# Sequence edits to a minibinder against an SRPBCC family protein

The target was an SRPBCC family protein from Actinomycetota.

Target sequence: MAESVKDSIDISATAEEIFDVATDFEKYPEWNPQIKKVKILETDEDGYATEVWFEVDAKVRKVKYTLEYDYSKWPKGYSWKLVEGDVKKLSGSYKFDEFEDVTDVTYQLSIDPGFSVPGFLKRQGEKQIVKGALEDLKKRVEKG

Starting binder sequence: EEEEELDFSLANFESPGFPERYRAIAEREYRRAVRNGEMSEEELERFEEAFERFMAIVLAFLNQ

The predicted pose of the binder on its target:
Amino acid sequence: MAESVKDSIDISATAEEIFDVATDFEKYPEWNPQIKKVKILETDEDGYATEVWFEVDAKVRKVKYTLEYDYSKWPKGYSWKLVEGDVKKLSGSYKFDEFEDVTDVTYQLSIDPGFSVPGFLKRQGEKQIVKGALEDLKKRVEKG
Amino acid sequence: EEEEELDFSLANFESPGFPERYRAIAEREYRRAVRNGEMSEEELERFEEAFERFMAIVLAFLNQ
């Protein structure tokens, strides 16, 4: 059974501001130099990227994958899933709960690497992905 | 009794394989999985490559 990991952080911005920063995929290499290439494969009529290919230099090897994005809950969040790539299955979501001048951002992630990994190690890796993503998004949004 | 958490952000993959400290932790966890019937001895025998692949996946998504 694939299990998900989730965490939350408060960001001092509106849900729409956070959404726009998080989905500006072509700028991802600016805040993560390991992301070497980003290709927008599909866009919706509002210009949001619905299918995006990534190439990431993970030091010991390159990791490549294509994600498909669902914006039906805009601006309260969005979700994504793996189309194809160097993992077997992957899905995730952001949930943006705006209250006054602060938004509670929840990040949820599920990864099936396609090979056996002890649950303790898998859980630790997933926790670090989620925590890092939330912290980086907060810094990117609030730094202005 | 809490185990020390792995910090994948500190992982240095400039050498073949992975940091020696992480190898020891990974081997311990793989051996535990075999003892618990969650993995085969064959999977344990190849744990270094499997863990390296997993660490690469973690690093690839770390700032997504």
């Amino acid at each position: 059974m694939a299990e998900s990991v989730k965490d939350s952080i408060d960001i001092s911005a509106t849900a729409e501001e956070i959404f726009d920063v998080a989905t500006d995929f072509e700028k991802y290499p600016e805040w993560n130099p390991q992301i070497k290439k980003v290709k927008i494969l599909e866009t919706d009529e509002d210009g949001y990227a619905t299918e995006v290919w990534f190439e990431v230099d993970a030091k010991v090897r390159k990791v490549k994958y294509t994600l498909e994005y669902d914006y039906s809950k805009w601006p309260k969040g969005y979700s994504w899933k793996l189309v194809e790539g160097d993992v077997k299955k992957l899905s995730g979501s952001y949930k943006f709960d705006e209250f006054e001048d602060v938004t509670d951002v929840t990040y949820q992630l599920s990864i099936d690497p396609g090979f056996s990994v002890p649950g303790f190690l898998k859980r630790q890796g997933e926790k670090q992905i989620v925590k890092g993503a939330l912290e980086d998004l907060k810094k990117r949004v609030e730094k202005g | 009794e809490e185990e020390e958490e792995l910090d994948f952000s500190l992982a240095n993959f400039e050498s073949p394989g992975f940091p020696e400290r992480y190898r020891a932790i990974a081997e311990r966890e793989y051996r535990r999985a075999v003892r618990n019937g969650e993995m085969s001895e064959e999977e344990l025998e190849r744990f270094e490559e499997a863990f390296e692949r997993f660490m690469a996946i973690v690093l690839a998504f770390l700032n997504q």

All structures and binding outcomes described here were predicted computationally, and none was measured.

## Design 1: glutamate 43 to arginine, phenylalanine 61 to leucine

Binder variant Arg43/Leu61 was predicted to bind about as well as the parent sequence, meaning the best design so far. Arg43 still touched target Ser116 but lacked the glutamate's hydrogen bond to it. Leu61 kept the phenylalanine's contacts with target Tyr65, Leu90 and Ile129 and added Ile111, which binder Ile57 no longer reached. Neither edit was kept.

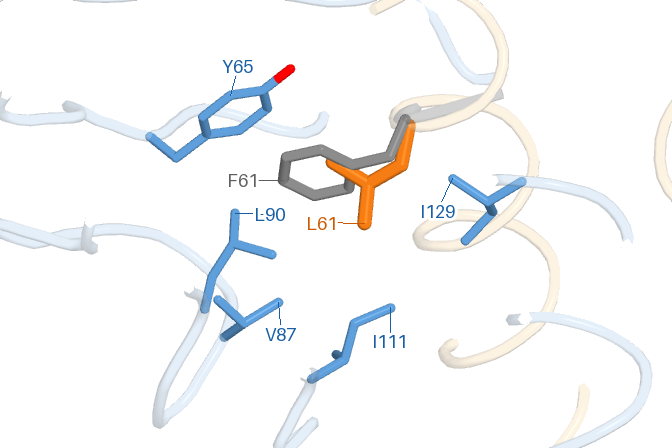
Phenylalanine 61 to leucine, with the old side chain in gray, the new one in orange and target Tyr65, Leu90, Ile111 and Ile129 in blue. Each close-up shows one of several predicted models, with close polar atoms joined by dashes; only those that persist from model to model count as bonds in the text.

## Design 2: glutamate 52 to leucine, asparagine 63 to threonine

The Leu52/Thr63 variant's predicted affinity probably stayed level with that of the parent sequence, which was retained. Leu52 lay against target Val60 but could not form the glutamate's salt bridge to target Arg61. Thr63 stayed on target Asn32 and exchanged Asp136 for Gln34 and Ile35. The salt bridge may have been dispensable, or its loss offset by the new contacts.

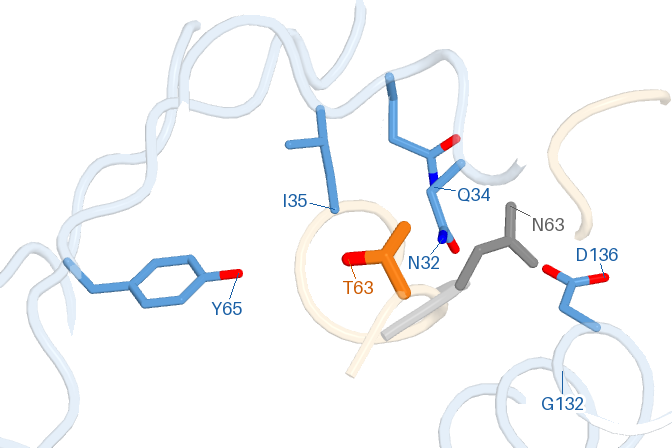
Asparagine 63 to threonine, near target Asn32, Gln34, Ile35 and Asp136.

## Design 3: phenylalanine 8 to aspartate, tyrosine 30 to isoleucine

If tested, Asp8/Ile30 was expected to come out far behind the parent sequence, and it was discarded. Phe8 had rested on target Gln124, Gly125 and Gln128, while Tyr30 had covered target Pro118 and Leu121 and hydrogen-bonded to the Ser116 backbone. The variant could not be placed reliably on the target. Removing two aromatic rings and introducing a charge plausibly disrupted this packing.

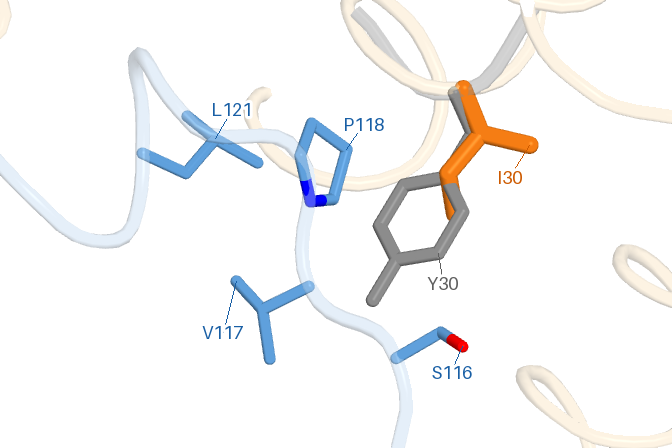
Tyrosine 30 to isoleucine, superimposed on the parent pose, with target Ser116, Val117, Pro118 and Leu121.

## Design 4: tyrosine 30 to phenylalanine, phenylalanine 54 to methionine

Variant Phe30/Met54 was modelled as a weaker binder than the parent sequence and was dropped. Phe30 still covered target Pro118 and Leu121 but, lacking a hydroxyl, lost the hydrogen bond to the Ser116 backbone. Met54 retained target Phe115, Val117 and Leu121 while giving up Pro113, Lys122 and Gly125. Either the missing bond or the loss of a broad, rigid ring could account for the decline.

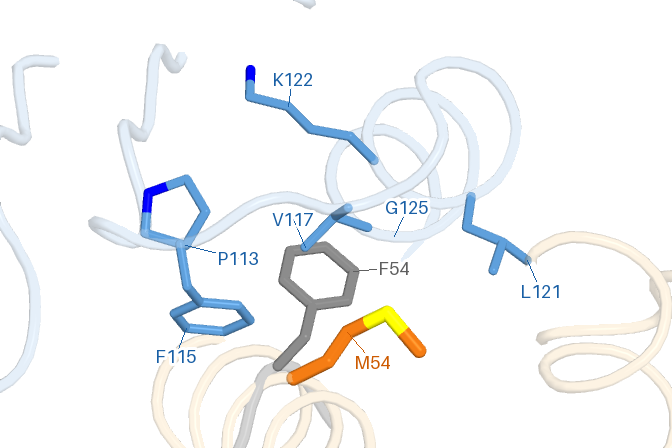
Binder phenylalanine 54 to methionine, among target Pro113, Phe115, Val117, Leu121, Lys122 and Gly125.

## Design 5: tyrosine 30 to asparagine, isoleucine 57 to leucine

The computed affinity of Asn30/Leu57 probably sank far below that of the parent sequence, and neither edit was kept. No dependable bound structure emerged. Asparagine was presumably too short and polar to replace the tyrosine on target Pro118 and Leu121. Leucine may also have fitted poorly where binder Ile57 had met target Val87, Ile111, Pro113 and Phe115.

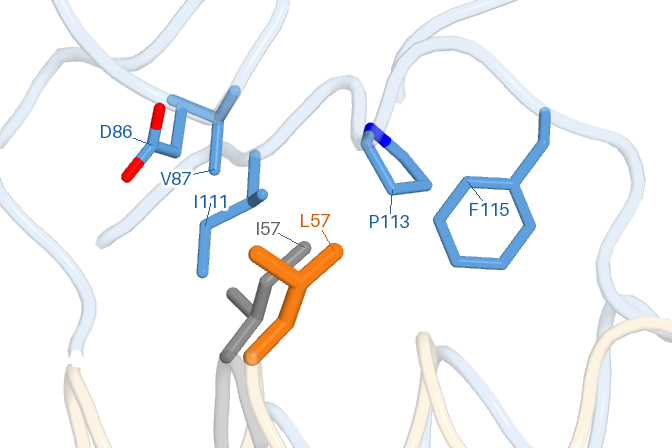
Isoleucine 57 to leucine, with target Val87, Ile111, Pro113 and Phe115.

## Design 6: isoleucine 25 to tyrosine, glutamate 52 to tyrosine

Tyr25/Tyr52 was expected to come out level with the parent sequence, which stayed in place. Tyr25 packed against target Leu121, which the isoleucine had only grazed. Tyr52 lost the salt bridge to target Arg61 and most of its contact with Val60, so gains and losses may have cancelled.

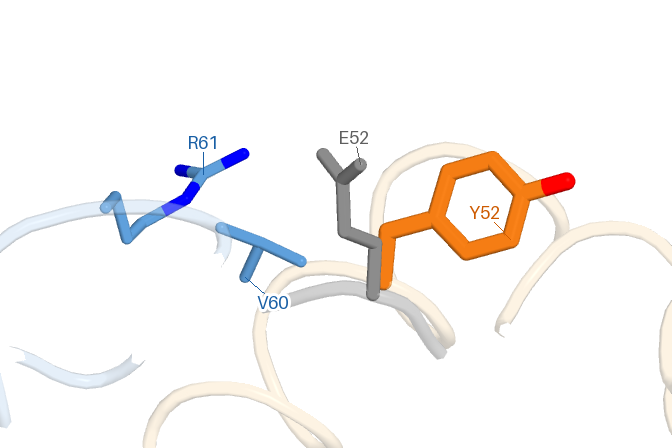
Glutamate 52 to tyrosine, beside target Val60 and Arg61.

## Design 7: phenylalanine 13 to leucine, glutamate 29 to serine

Variant Leu13/Ser29 behaved as an improved binder in the predictions and became the parent sequence. Binder residue 13 moved from target Val60 to Lys59, and Ser29 kept the glutamate's contacts with target Pro118, Phe120 and Leu121. Binder Glu38 gained contact with target Pro118 and a hydrogen bond to the Gly119 backbone. Removing a charge from this hydrophobic patch may have helped, although neither edit was tried alone.

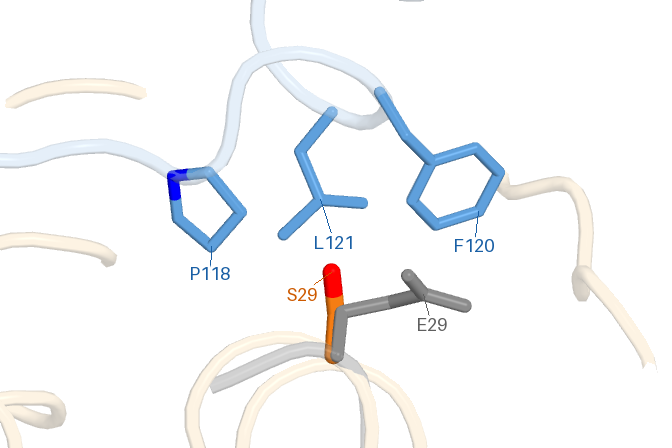
Glutamate 29 to serine, against target Pro118, Phe120 and Leu121.

## Design 8: leucine 13 to aspartate, glutamine 64 to valine

The Asp13/Val64 variant's predicted affinity probably fell far below that of the parent sequence, and it was discarded. Its position on the target was too uncertain to assign contacts. Valine could not have preserved the glutamine's side-chain hydrogen bond to target Tyr65, and aspartate lacked the nonpolar surface that leucine had offered target Lys59. Either loss may have mattered.

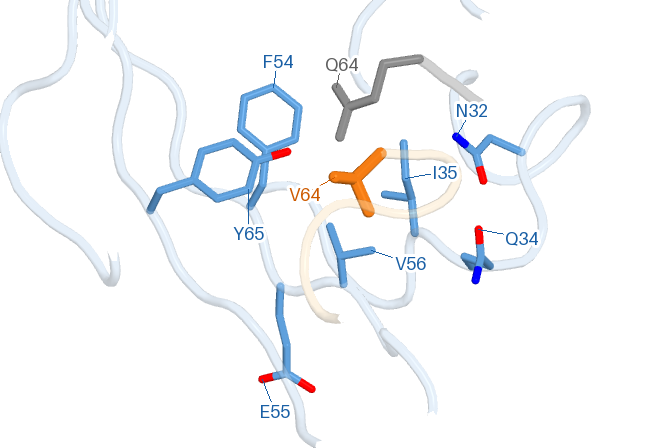
Glutamine 64 to valine, superimposed on the parent pose, near target Asn32, Ile35, Val56 and Tyr65.

## Design 9: leucine 6 to isoleucine, leucine 10 to lysine

If tested, Ile6/Lys10 was expected to match the parent sequence, and it was not adopted. Binder residue 6 still hydrogen-bonded to target Gln124 and Gln128 through its backbone, which probably explained its tolerance of a similar side chain. Neither leucine nor lysine at binder position 10 made a persistent contact.

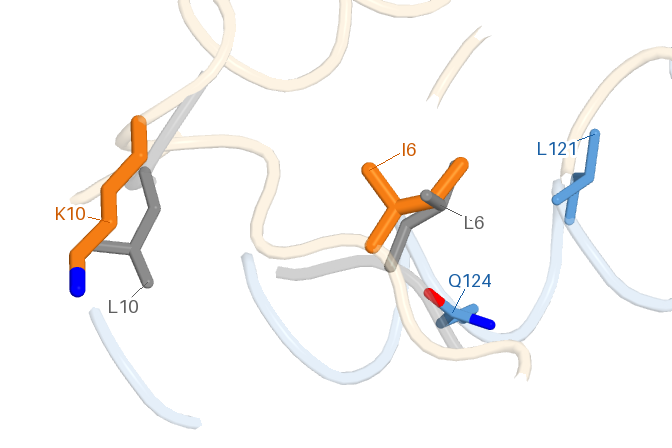
Leucine 6 to isoleucine and leucine 10 to lysine, with target Leu121 and Gln124.

## Design 10: alanine 50 to asparagine, phenylalanine 61 to leucine

Variant Asn50/Leu61 was modelled as a stronger binder than the parent sequence, and both edits were carried forward. Asn50 lay against target Phe115, as alanine had. Leu61 again added target Ile111 to Tyr65, Leu90 and Ile129, and binder Tyr30 gained packing against target Ser116 and Val117. Leucine may have suited the largely aliphatic pocket, but it had brought no net gain alongside binder Arg43 in design 1 and could not be credited alone.

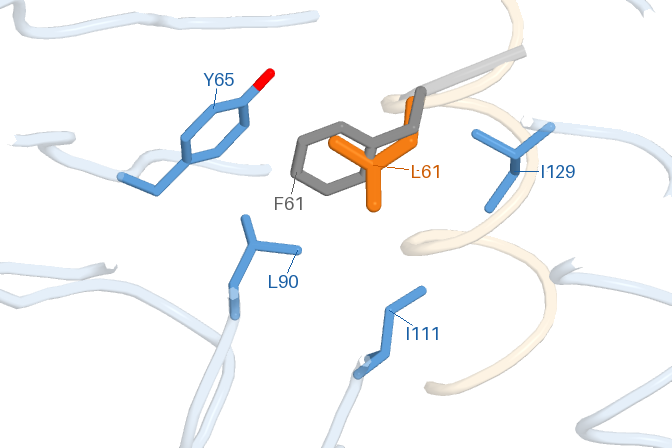
Phenylalanine 61 to leucine, among target Tyr65, Leu90, Ile111 and Ile129.

## Design 11: glutamate 14 to leucine, asparagine 63 to leucine

The computed affinity of Leu14/Leu63 probably remained level with that of the parent sequence, which was retained. Leu14 made a new contact with target Lys59. Leu63 packed against target Asn32 and Ile35 but gave up the asparagine's hydrogen bonds to Asn32 and Gln34. Backbone bonds from binder Leu6 and Phe8 to target Gln128 also disappeared, perhaps offsetting the added packing.

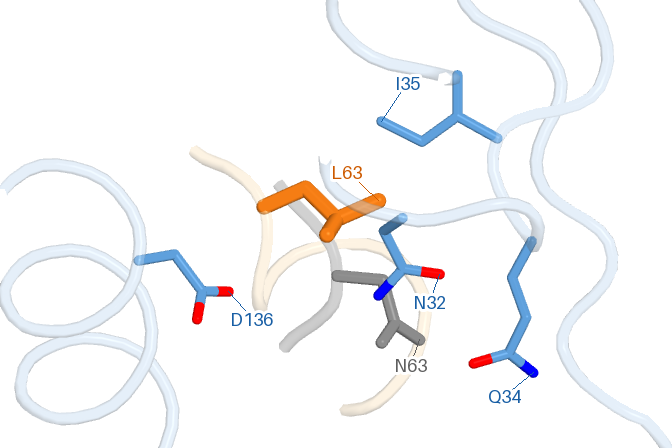
Asparagine 63 to leucine, near target Asn32, Gln34, Ile35 and Asp136.

## Design 12: leucine 6 to isoleucine, glutamate 43 to aspartate

Ile6/Asp43 was expected to come out even with the parent sequence, and neither edit was kept. Ile6 preserved the backbone hydrogen bond to target Gln128 and added one to Gln124. Asp43 both touched and hydrogen-bonded to target Ser116, as glutamate had, suggesting that either carboxylate could serve.

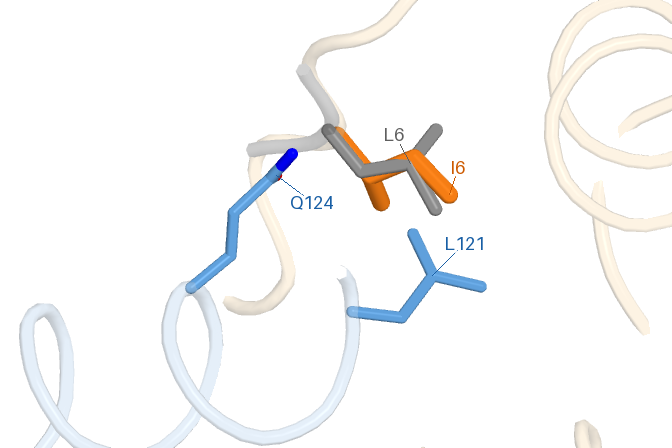
Leucine 6 to isoleucine, beside target Leu121 and Gln124.

## Design 13: glutamate 3 to phenylalanine, leucine 61 to proline

Variant Phe3/Pro61 was predicted to be severely compromised relative to the parent sequence and was rejected. Phe3 lost the glutamate's contact with target Phe120. Pro61 left target Leu90, Ile111 and Ile129 for Ile35 and Val56, with a backbone hydrogen bond to Tyr65. Lacking an amide hydrogen, proline probably distorted the binder's third helix as well as vacating the pocket.

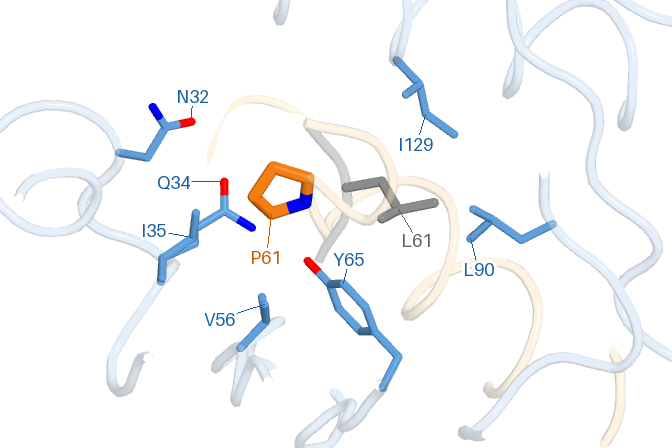
Leucine 61 to proline, with target Ile35, Val56, Tyr65, Leu90 and Ile129.

## Design 14: asparagine 12 to glycine, asparagine 63 to leucine

The Gly12/Leu63 variant's predicted affinity probably rose above that of the parent sequence, which it replaced. Gly12 gave up contact with target Lys59. Leu63 lost the hydrogen bonds to target Asn32 and Gln34 but packed against both, reached Ile35 and formed a backbone hydrogen bond to Arg140. Binder Leu10 and Glu14 newly touched target Gln34 and Lys59, respectively. Because Leu63 had given no gain in design 11, glycine may have contributed by letting the binder's first helix resettle.

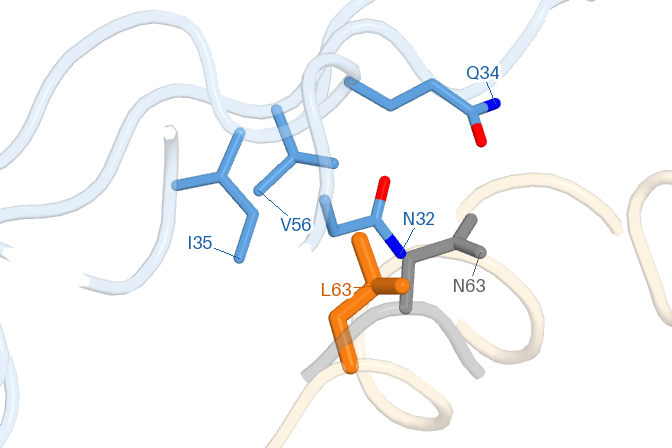
Asparagine 63 to leucine, against target Asn32, Gln34, Ile35 and Val56.

## Design 15: glutamate 3 to aspartate, glutamate 4 to leucine

If tested, Asp3/Leu4 was expected to come out level with the parent sequence, and it was set aside. Binder residue 3 had no lasting contact in either form. Leu4 reproduced the glutamate's contact with target Phe120 and its backbone hydrogen bond to Gln124, so the charge there seemed unnecessary.

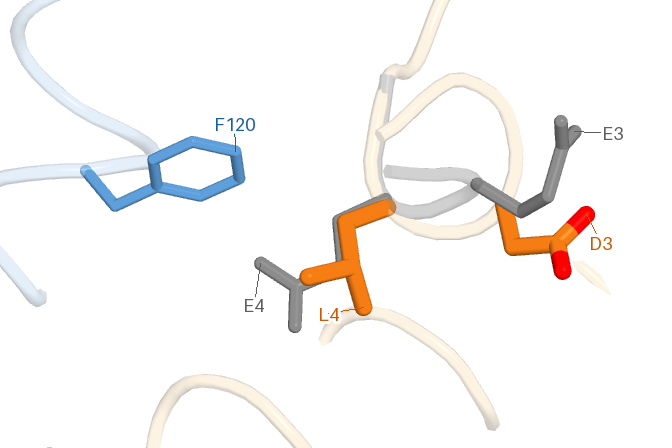
Glutamate 3 to aspartate and glutamate 4 to leucine, with target Phe120.

## Design 16: glutamate 4 to glutamine, leucine 61 to phenylalanine

Variant Gln4/Phe61 was modelled as a much weaker binder than the parent sequence and was dropped. Gln4 only brushed target Phe120 and lost the backbone hydrogen bond to Gln124. Phe61 kept target Leu90 and Ile129 but exchanged Ile111 for Tyr65. Binder Leu6 and Phe8 also lost their backbone bonds to the target. The loosened N-terminal loop, the bulkier ring or both may have been responsible.

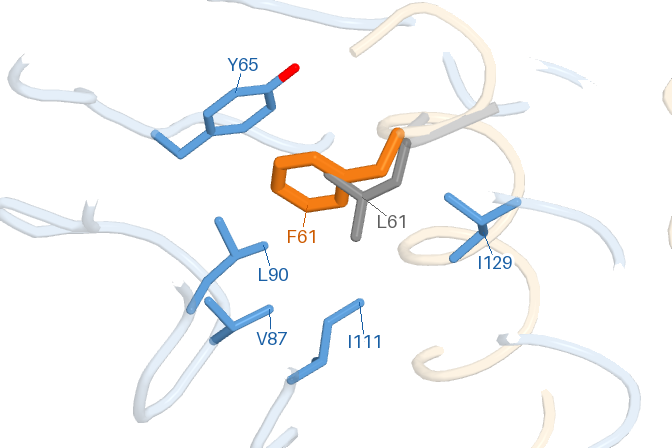
Leucine 61 to phenylalanine, among target Tyr65, Leu90, Ile111 and Ile129.

## Design 17: alanine 56 to leucine, isoleucine 57 to alanine

The computed affinity of Leu56/Ala57 probably sank below that of the parent sequence, and neither edit was kept. Leu56 stayed on target Arg61 and added Val60. Ala57 lost target Phe115 and scarcely reached Val87, probably leaving a hydrophobic gap that the larger neighbour did not make up for.

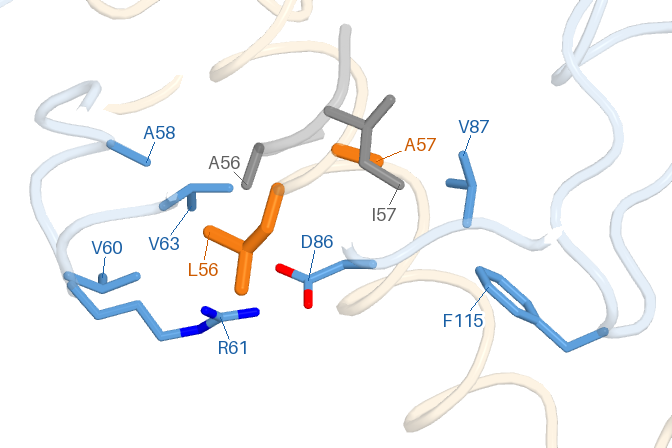
Alanine 56 to leucine and isoleucine 57 to alanine, with target Val60, Arg61, Val87 and Phe115.

## Final sequence and target preferences

Design 14 was the best overall and was predicted to bind far better than the starting binder. It carried asparagine 12 to glycine, phenylalanine 13 to leucine, glutamate 29 to serine, alanine 50 to asparagine, phenylalanine 61 to leucine and asparagine 63 to leucine.

Final binder sequence: EEEEELDFSLAGLESPGFPERYRAIAERSYRRAVRNGEMSEEELERFEENFERFMAIVLALLLQ

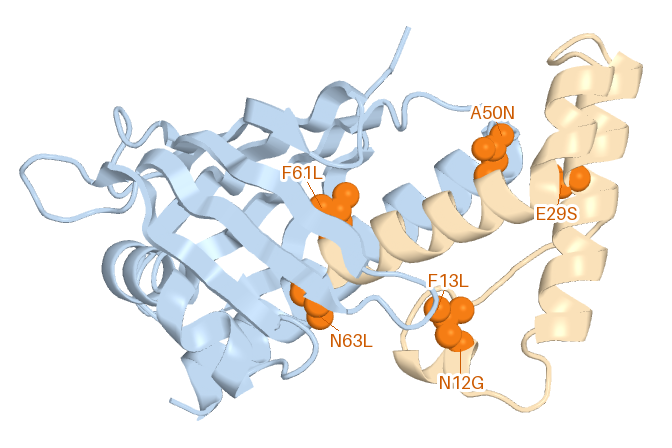
The final complex, with the target in pale blue, the binder in pale orange and side chains that differ from the start as orange spheres.

The predictions favored a hydrophobic interface edged with hydrogen bonds, although paired edits left each preference an inference. On the target segment from Phe115 to Gly125, they favored aromatic binder residues: Tyr30, offering both a ring and a hydroxyl, and Phe54, with a small, uncharged Ser29 alongside. Along the binder's third helix they favored aliphatic side chains, with Ile57 on target Val87 and Phe115, Leu61 among target Leu90, Ile111 and Ile129, and Leu63 on target Ile35. Binder Gly12, Leu13 and Asn50 accompanied the gains without clear individual roles.

The favored polar contacts joined the backbone of binder residues 4, 6 and 8 to target Gln124 and Gln128, and binder Gln64 to target Tyr65. Binder positions 6, 43 and 52 tolerated the replacements tried. The predictions disfavored designs that replaced binder Phe8, Tyr30, Phe54, Ile57 or Gln64, put aspartate at position 13, introduced proline at position 61, or restored phenylalanine there together with glutamine at position 4.